Q: The target is a YdhG-like domain-containing protein from Chryseobacterium: MENTFKNIDDYILLFPINVQKRFIGLRKAIHSQVPNLEEYISYQMPAFKYKGKPLVYFAGYKKHIGFYPGAEGIKNFEKDFEERNYKFSKGAVQFPIDEDIPLDLVNKIVAFRITEIEQKKS

The starting nanobody, numbered sequentially along its chain, is: QLQLVESGGGLVQAGGSMRLSCAASRNVDDMLVGWHRQAPGKQRELVAKILDGITSYADSVKGRFTISRDNTKNTVYLQMNSLKVEDTAVYYCAALDFYLLREYWGQGTQVTVSS

Co-folded model of the target and the binder:
């Protein structure tokens, strides 16, 4: 099965210019943790794989950007989300679409997820 | 560990309505669930998705299709109204579990809209 968008570049272009800049920053922060992440589109959302395993997803909505780093990527950072008044659930955190993305926090979450994937046996 | 089974497809006249069902083998309340379709010779496209009560639709179906879920039956529906010949496709139910970061797909159901 295939997505209608071919890549994350095409996805980003669908949004207003200020949101595009935020997505570009988010994408760069995700890549900064390791070389060679595989990008793909799933459910018309940007997605990333590390060593063949899903790493993170993100998506734009009307009032927020959804960031989906998996259960442990949320659980281990709940205090950081609370301090910033972000809404979150067991698998998702919402960044307000009209604010700068917390790129240093994204870096920490992605680094944690990479370590989690490295520690799991195939 | 999650099975998705589509049903409700078949033959329908243009202008008619049809409801597709996606029965899940367990609870999918916290998952992104979507309907995709693939017409002959075309790329597969996302038609509708639902996550946490937020729905999204392809432009080609806005105002005609509605995605919904019944969590008591572990079932997601696609209500298709004002059907057009160009809606003819195989429709697939799919779910993305953001907790486990796993994707699950059904085998598809054929929808044929005749003029």
């Amino acid at each position: 099965m295939e997505n209608t968008f071919k890549n994350i570049d095409d996805y980003i272009l669908l949004f207003p210019i200020n949101v595009q800049k935020r997505f570009i920053g988010l994408r760069k922060a995700i890549h900064s943790q390791v070389p060679n992440l595989e990008e793909y589109i799933s459910y018309q959302m940007p997605a990333f794989k590390y060593k063949g395993k899903p790493l993170v997803y993100f998506a734009g909505y009307k009032k927020h950007i959804g960031f989906y780093p998996g259960a442990e990527g949320i659980k281990n950072f709940e205090k950081d989300f609370e301090e910033r008044n972000y809404k979150f659930s067991k698998g998702a955190v919402q960044f307000p679409i009209d604010e700068d993305i917390p790129l240093d926090l994204v870096n920490k979450i992605v680094a944690f997820r990479i370590t989690e994937i490295e520690q799991k046996k195939s | 560990q999650l099975q998705l089974v589509e049903s409700g497809g078949g033959l329908v006249q243009a202008g008619g309505s049809m409801r597709l069902s996606c029965a899940a083998s367990r609870n999918v309340d916290d998952m992104l669930v979507g309907w995709h379709r693939q017409a002959p010779g075309k790329q597969r496209e996302l038609v509708a998705k639902i996550l946490d009560g937020i729905t999204s639709y392809a432009d080609s179906v806005k105002g005609r299709f509605t995605i919904s879920r019944d969590n008591t039956k572990n079932t997601v529906y696609l209500q298709m109204n004002s059907l057009k010949v160009e809606d003819t496709a195989v429709y697939y139910c799919a779910a993305l579990d953001f907790y486990l970061l796993r994707e699950y797909w059904g085998q598809g159901t054929q929808v044929t809209v005749s003029s």

A: Every structure and every verdict on binding here comes from a prediction, not a measurement.

Q: What happens with L to E at position 32, in the binder's CDR1?

A: L32 rests against the target's Y43 and M45. With glutamate there, predicted affinity decreases, and the binder cannot be placed with confidence. A charged group is probably costly to bury against an aromatic ring and a methionine. The starting design remains the template, meaning the best design so far, on which each edit is made.

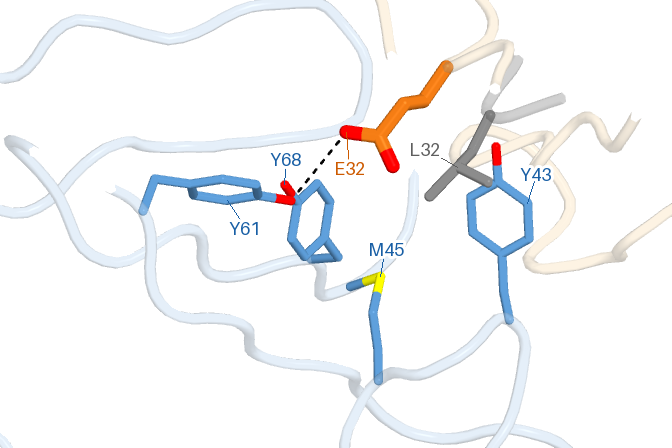
L to E at position 32, with the old side chain in gray, the new one in orange, and target residues Y43, M45, Y61 and Y68 in blue. Throughout, dashed lines are the polar contacts of just the one model drawn; the discussion ignores those that don't recur across predictions.

Q: What about A to W at position 94, in CDR3?

A: The small side chain of A94 touches the target's Y43. The tryptophan variant underperforms in silico and has no reliable bound arrangement. The likely reason is space: where a methyl group already reaches the tyrosine, a double ring may not fit.

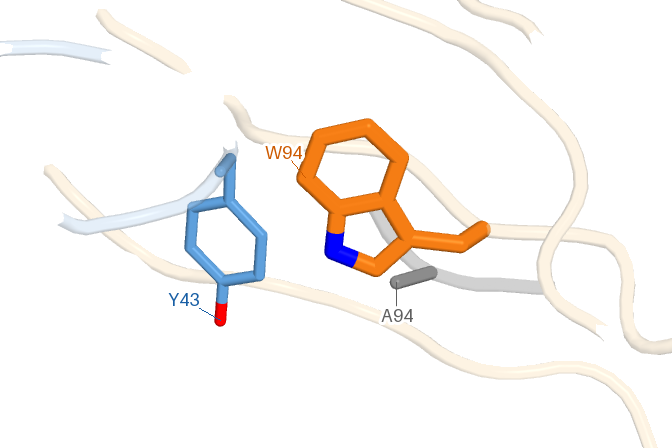
A to W at position 94, beside target residue Y43.

Q: Further along CDR3, how does F to D at position 98 fare?

A: F98 sits among the target's M45, Y57, Y68 and G91. The modelled interface deteriorates, leaving the aspartate's contacts uncertain. This largely aromatic and nonpolar patch presumably suits a phenyl ring better than a short, charged side chain that prefers water.

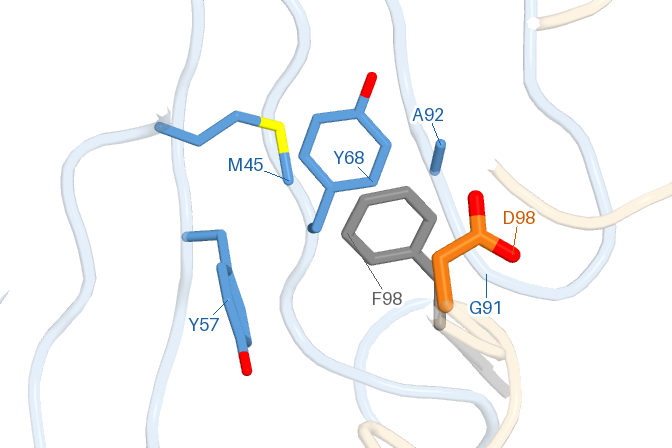
F to D at position 98, with target residues M45, Y57, Y68, G91 and A92.

Q: And the opposite charge, F to R at position 98?

A: This removes the same ring from the target's M45, Y57, Y68 and G91. Predicted affinity decreases sharply, and no trustworthy placement emerges. Arginine can stack on tyrosines, but since both charges lose ground, the patch seems to prefer an uncharged partner.

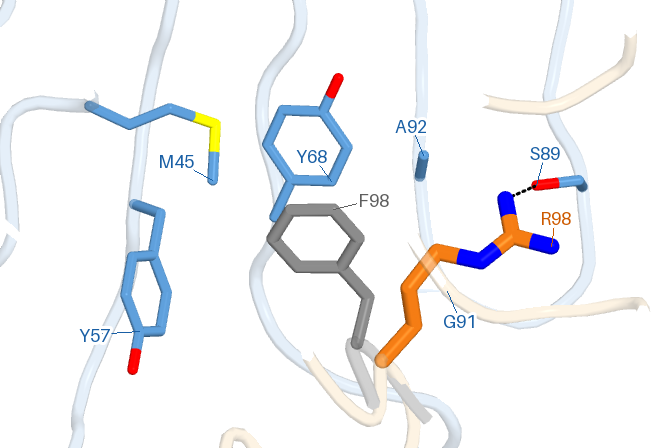
F to R at position 98, with target residues M45, Y57, Y68, S89, G91 and A92.

Q: In CDR2, what does K to L at position 49 do?

A: K49 only grazes the target's Y43 and M45. The variant underperforms in silico, and its position on the target is unresolved. Such light contacts do not explain the loss, though lysine's amino group may offer a polar interaction that leucine cannot.

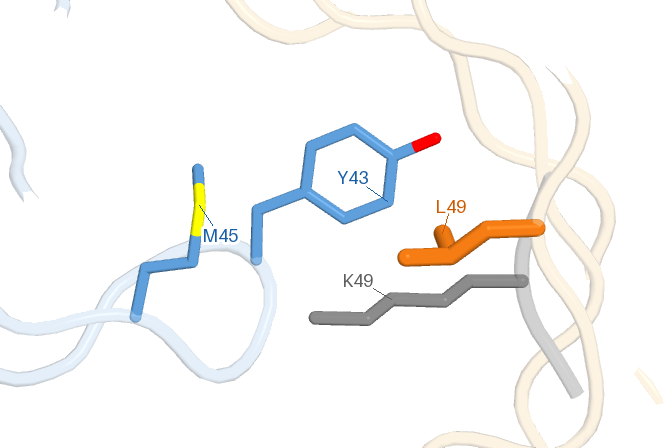
K to L at position 49, near target residues Y43 and M45.

Q: Back in CDR3, what comes of L to N at position 101?

A: L101 lies against the target's P54, Y57 and G70. With asparagine, the modelled interface deteriorates, and new contacts cannot be assigned reliably. Asparagine is not far from leucine in size, so its polar amide is probably a poor match for the proline and tyrosine rings.

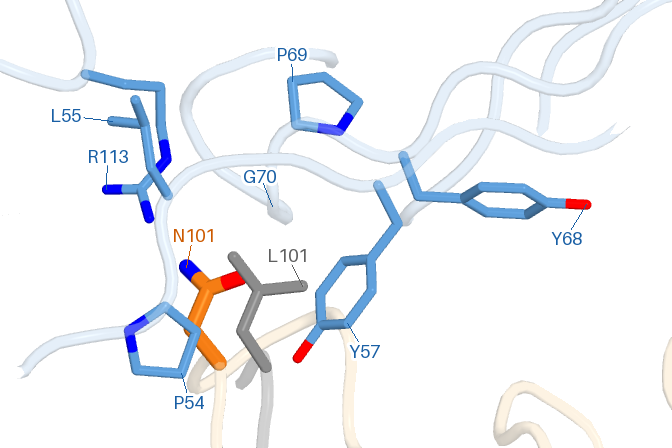
L to N at position 101, with target residues P54, L55, Y57, Y68, P69, G70 and R113.

Q: How does G to L at position 34, in CDR1, compare?

A: G34 makes only marginal contact with the target's Y43. Predicted affinity stays about the same, so the template is kept. The new leucine leans on Y43, while the binder's I54 gains contact with target Y61 and its E103 forms a hydrogen bond to Y43. In exchange, the binder's L32 loses target M45, and its A95 loses a backbone hydrogen bond to Y43. These gains and losses plausibly cancel.

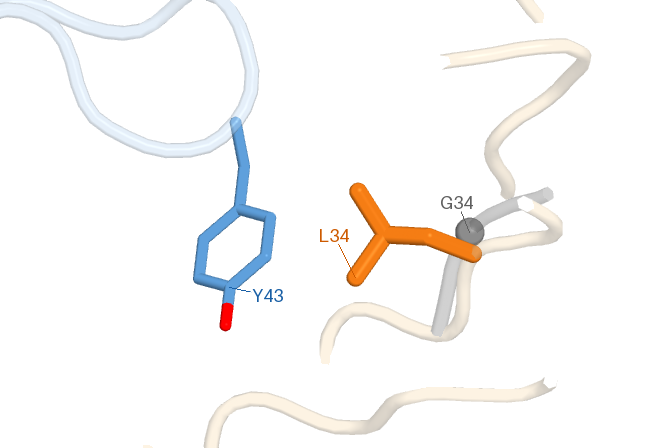
G to L at position 34, beside target residue Y43.

Q: What is the effect of L to Y at position 101?

A: The leucine being replaced touches the target's P54, Y57 and G70. This variant underperforms in silico by a wide margin, with no dependable model of the complex. Tyrosine is longer and more rigid and carries a hydroxyl, so it may not fit the space that leucine occupies.

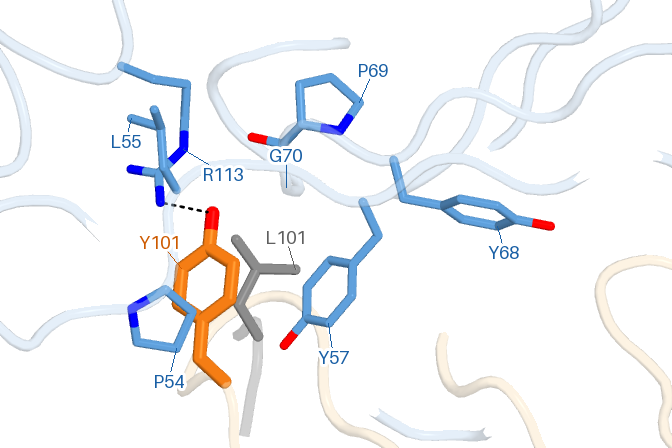
L to Y at position 101, with target residues P54, L55, Y57, Y68, P69, G70 and R113.

Q: And L to G at position 101?

A: This deletes the side chain that meets the target's P54, Y57 and G70. Predicted affinity decreases, and the binding geometry becomes uncertain. Glycine probably leaves that surface uncovered, and it may also make the loop more flexible.

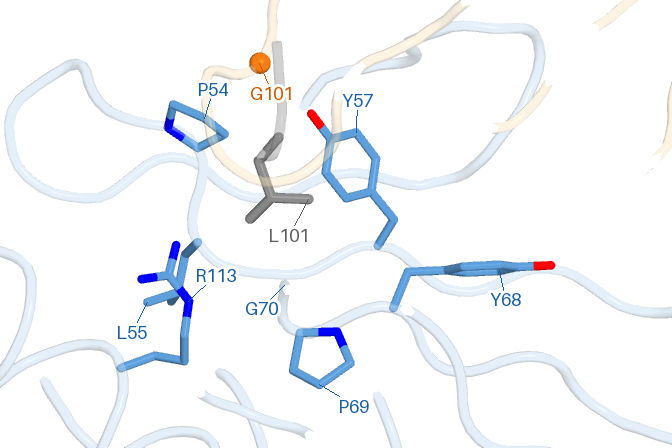
L to G at position 101, with target residues P54, L55, Y57, Y68, P69, G70 and R113.

Q: What does F to I at position 98 give?

A: It puts a branched, nonpolar group in place of the ring that contacts the target's M45, Y57, Y68 and G91. The modelled interface deteriorates, and the isoleucine cannot be located with confidence. Together with the aspartate and arginine variants, this suggests that being nonpolar is not enough, and that phenylalanine's reach and flat face matter too.

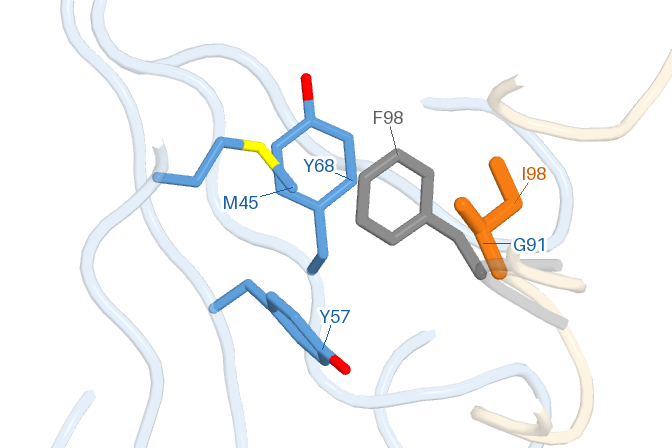
F to I at position 98, with target residues M45, Y57, Y68 and G91.

Q: How about L to I at position 101?

A: Leucine's partners are again the target's P54, Y57 and G70. The variant performs about as well as the template in silico and is not carried forward. Isoleucine touches the same residues. Set beside asparagine, tyrosine and glycine, it suggests that this site wants a medium-sized aliphatic group and tolerates a change in branching.

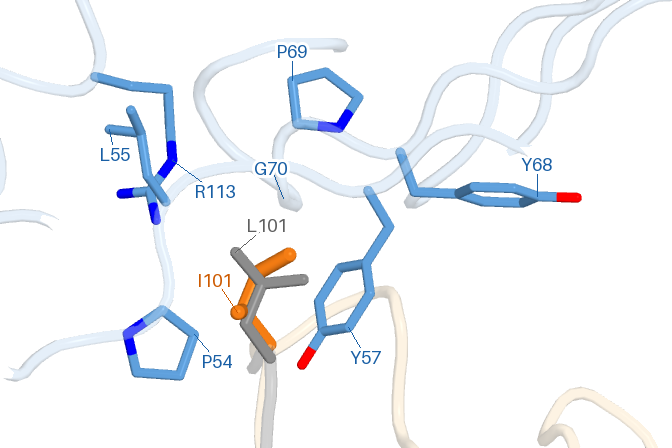
L to I at position 101, with target residues P54, L55, Y57, Y68, P69, G70 and R113.

Q: In CDR2, what follows from L to H at position 51?

A: L51 just brushes the target's Y61 and Y68. Predicted affinity increases greatly, and this variant becomes the template. The histidine makes only light contact with Y68, so the contacts do not account for so large a gain. Perhaps a flat, more polar ring suits this loosely packed spot better than leucine.

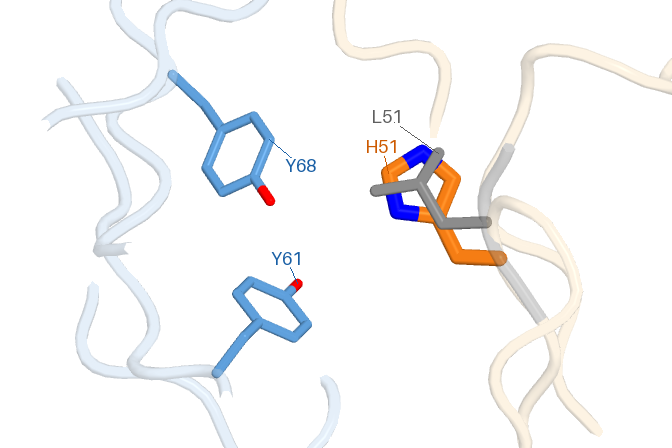
L to H at position 51, near target residues Y61 and Y68.

Q: With H51 in place, what does E to D at position 103 do in CDR3?

A: In the current template, E103 rests against the target's Y43. The modelled interface improves, and the edit is carried forward. D103 keeps that contact and adds a hydrogen bond to Y43, although the binder's F98 loses touch with target G91. The charge is unchanged, so the shorter side chain probably positions its carboxylate better for the tyrosine.

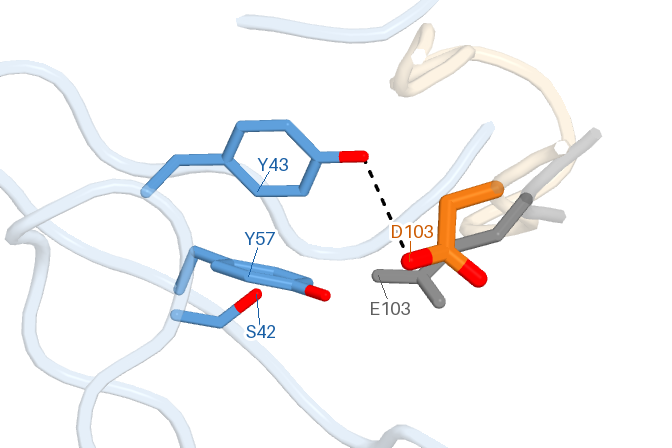
E to D at position 103, with target residues S42, Y43 and Y57.

Q: On that template, how does L to W at position 32 turn out?

A: L32 still lies against the target's Y43 and M45. Predicted affinity decreases steeply, and the binder has no well-defined placement. Tryptophan is probably too bulky. Given the glutamate result as well, this position appears to need both nonpolar character and moderate size.

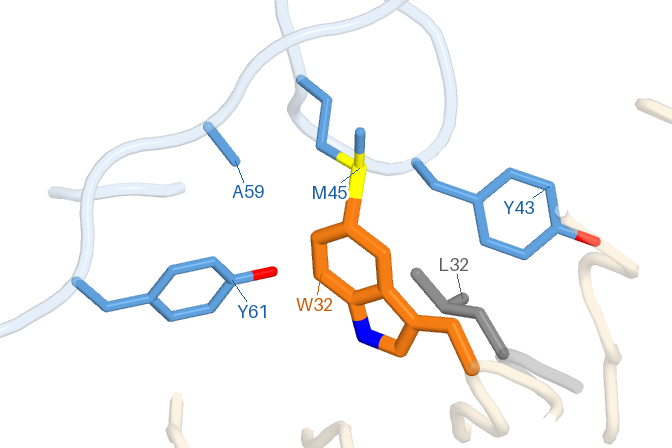
L to W at position 32, with target residues Y43, M45, A59 and Y61.

Q: What about Y to A at position 99, in CDR3?

A: Y99 touches the target's A71 and K90, and its backbone forms a hydrogen bond with the backbone of A71. The alanine variant outperforms the template in silico and takes its place. A99 keeps that bond and the K90 contact, giving up the packing against A71, while the binder's F98 regains target G91. The backbone bond needs no ring, and removing the bulk may let the loop settle more closely.

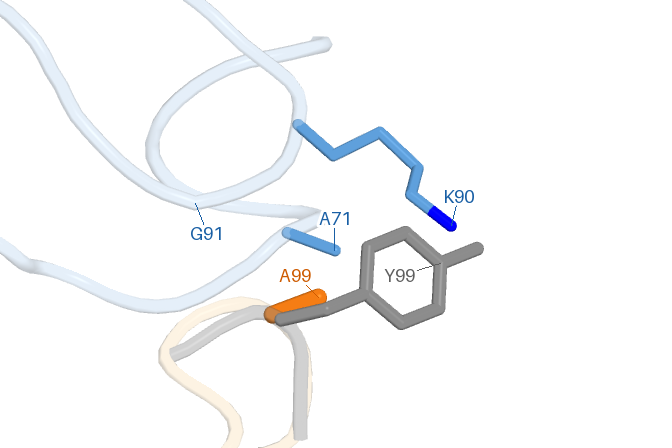
Y to A at position 99, with target residues A71, K90 and G91.

Q: And M to L at position 31, in CDR1?

A: M31 has no consistent contact with the target. The modelled interface is essentially unchanged, so the template keeps methionine. Leucine finds no lasting partner either, which probably explains why the swap matters so little.

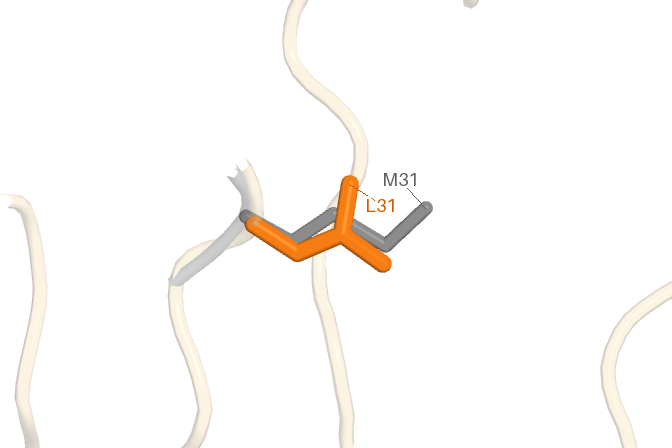
M to L at position 31, with no target residue close enough to be drawn.

Q: Which design ranks highest overall?

A: It combines L to H at position 51, E to D at position 103 and Y to A at position 99. It far outperforms the starting design in silico, and its interface is predicted with confidence. Its sequence is: QLQLVESGGGLVQAGGSMRLSCAASRNVDDMLVGWHRQAPGKQRELVAKIHDGITSYADSVKGRFTISRDNTKNTVYLQMNSLKVEDTAVYYCAALDFALLRDYWGQGTQVTVSS

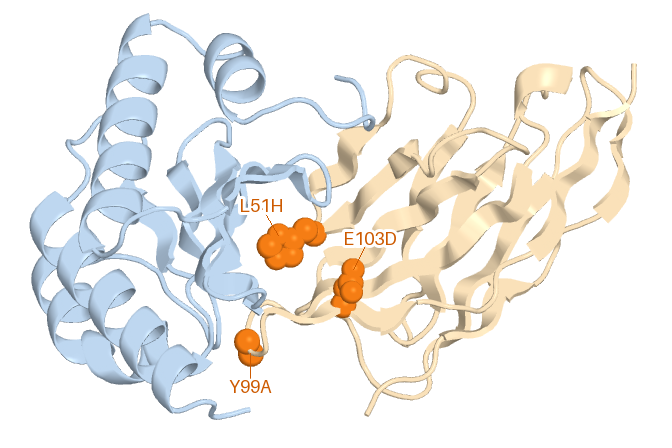
The whole final complex, with the target in pale blue, the binder in pale orange, and side chains that differ from the start as orange spheres.

Q: What does this target want from a binder?

A: The predictions favor a binder that surrounds the target's Y43, here with L32, H36, L46, A94, L96 and D103. They prefer a moderate nonpolar side chain at position 32, a small one at 94, and aspartate over glutamate at 103. They also favor keeping the binder's K49, which in the final model forms a hydrogen bond to the backbone of Y43.

Around the target's Y57, they favor phenylalanine at binder position 98 and leucine or isoleucine at 101. Alanine is preferred to tyrosine at 99, where the backbone supplies the bond to target A71. Histidine at 51, which lies against target Y68 in the final model, brings the largest predicted gain, though the reason is unclear.

The edits to avoid, by these predictions, put charge at positions 32 or 98, oversized rings at 32, 94 or 101, a smaller aliphatic group at 98, or asparagine or glycine at 101.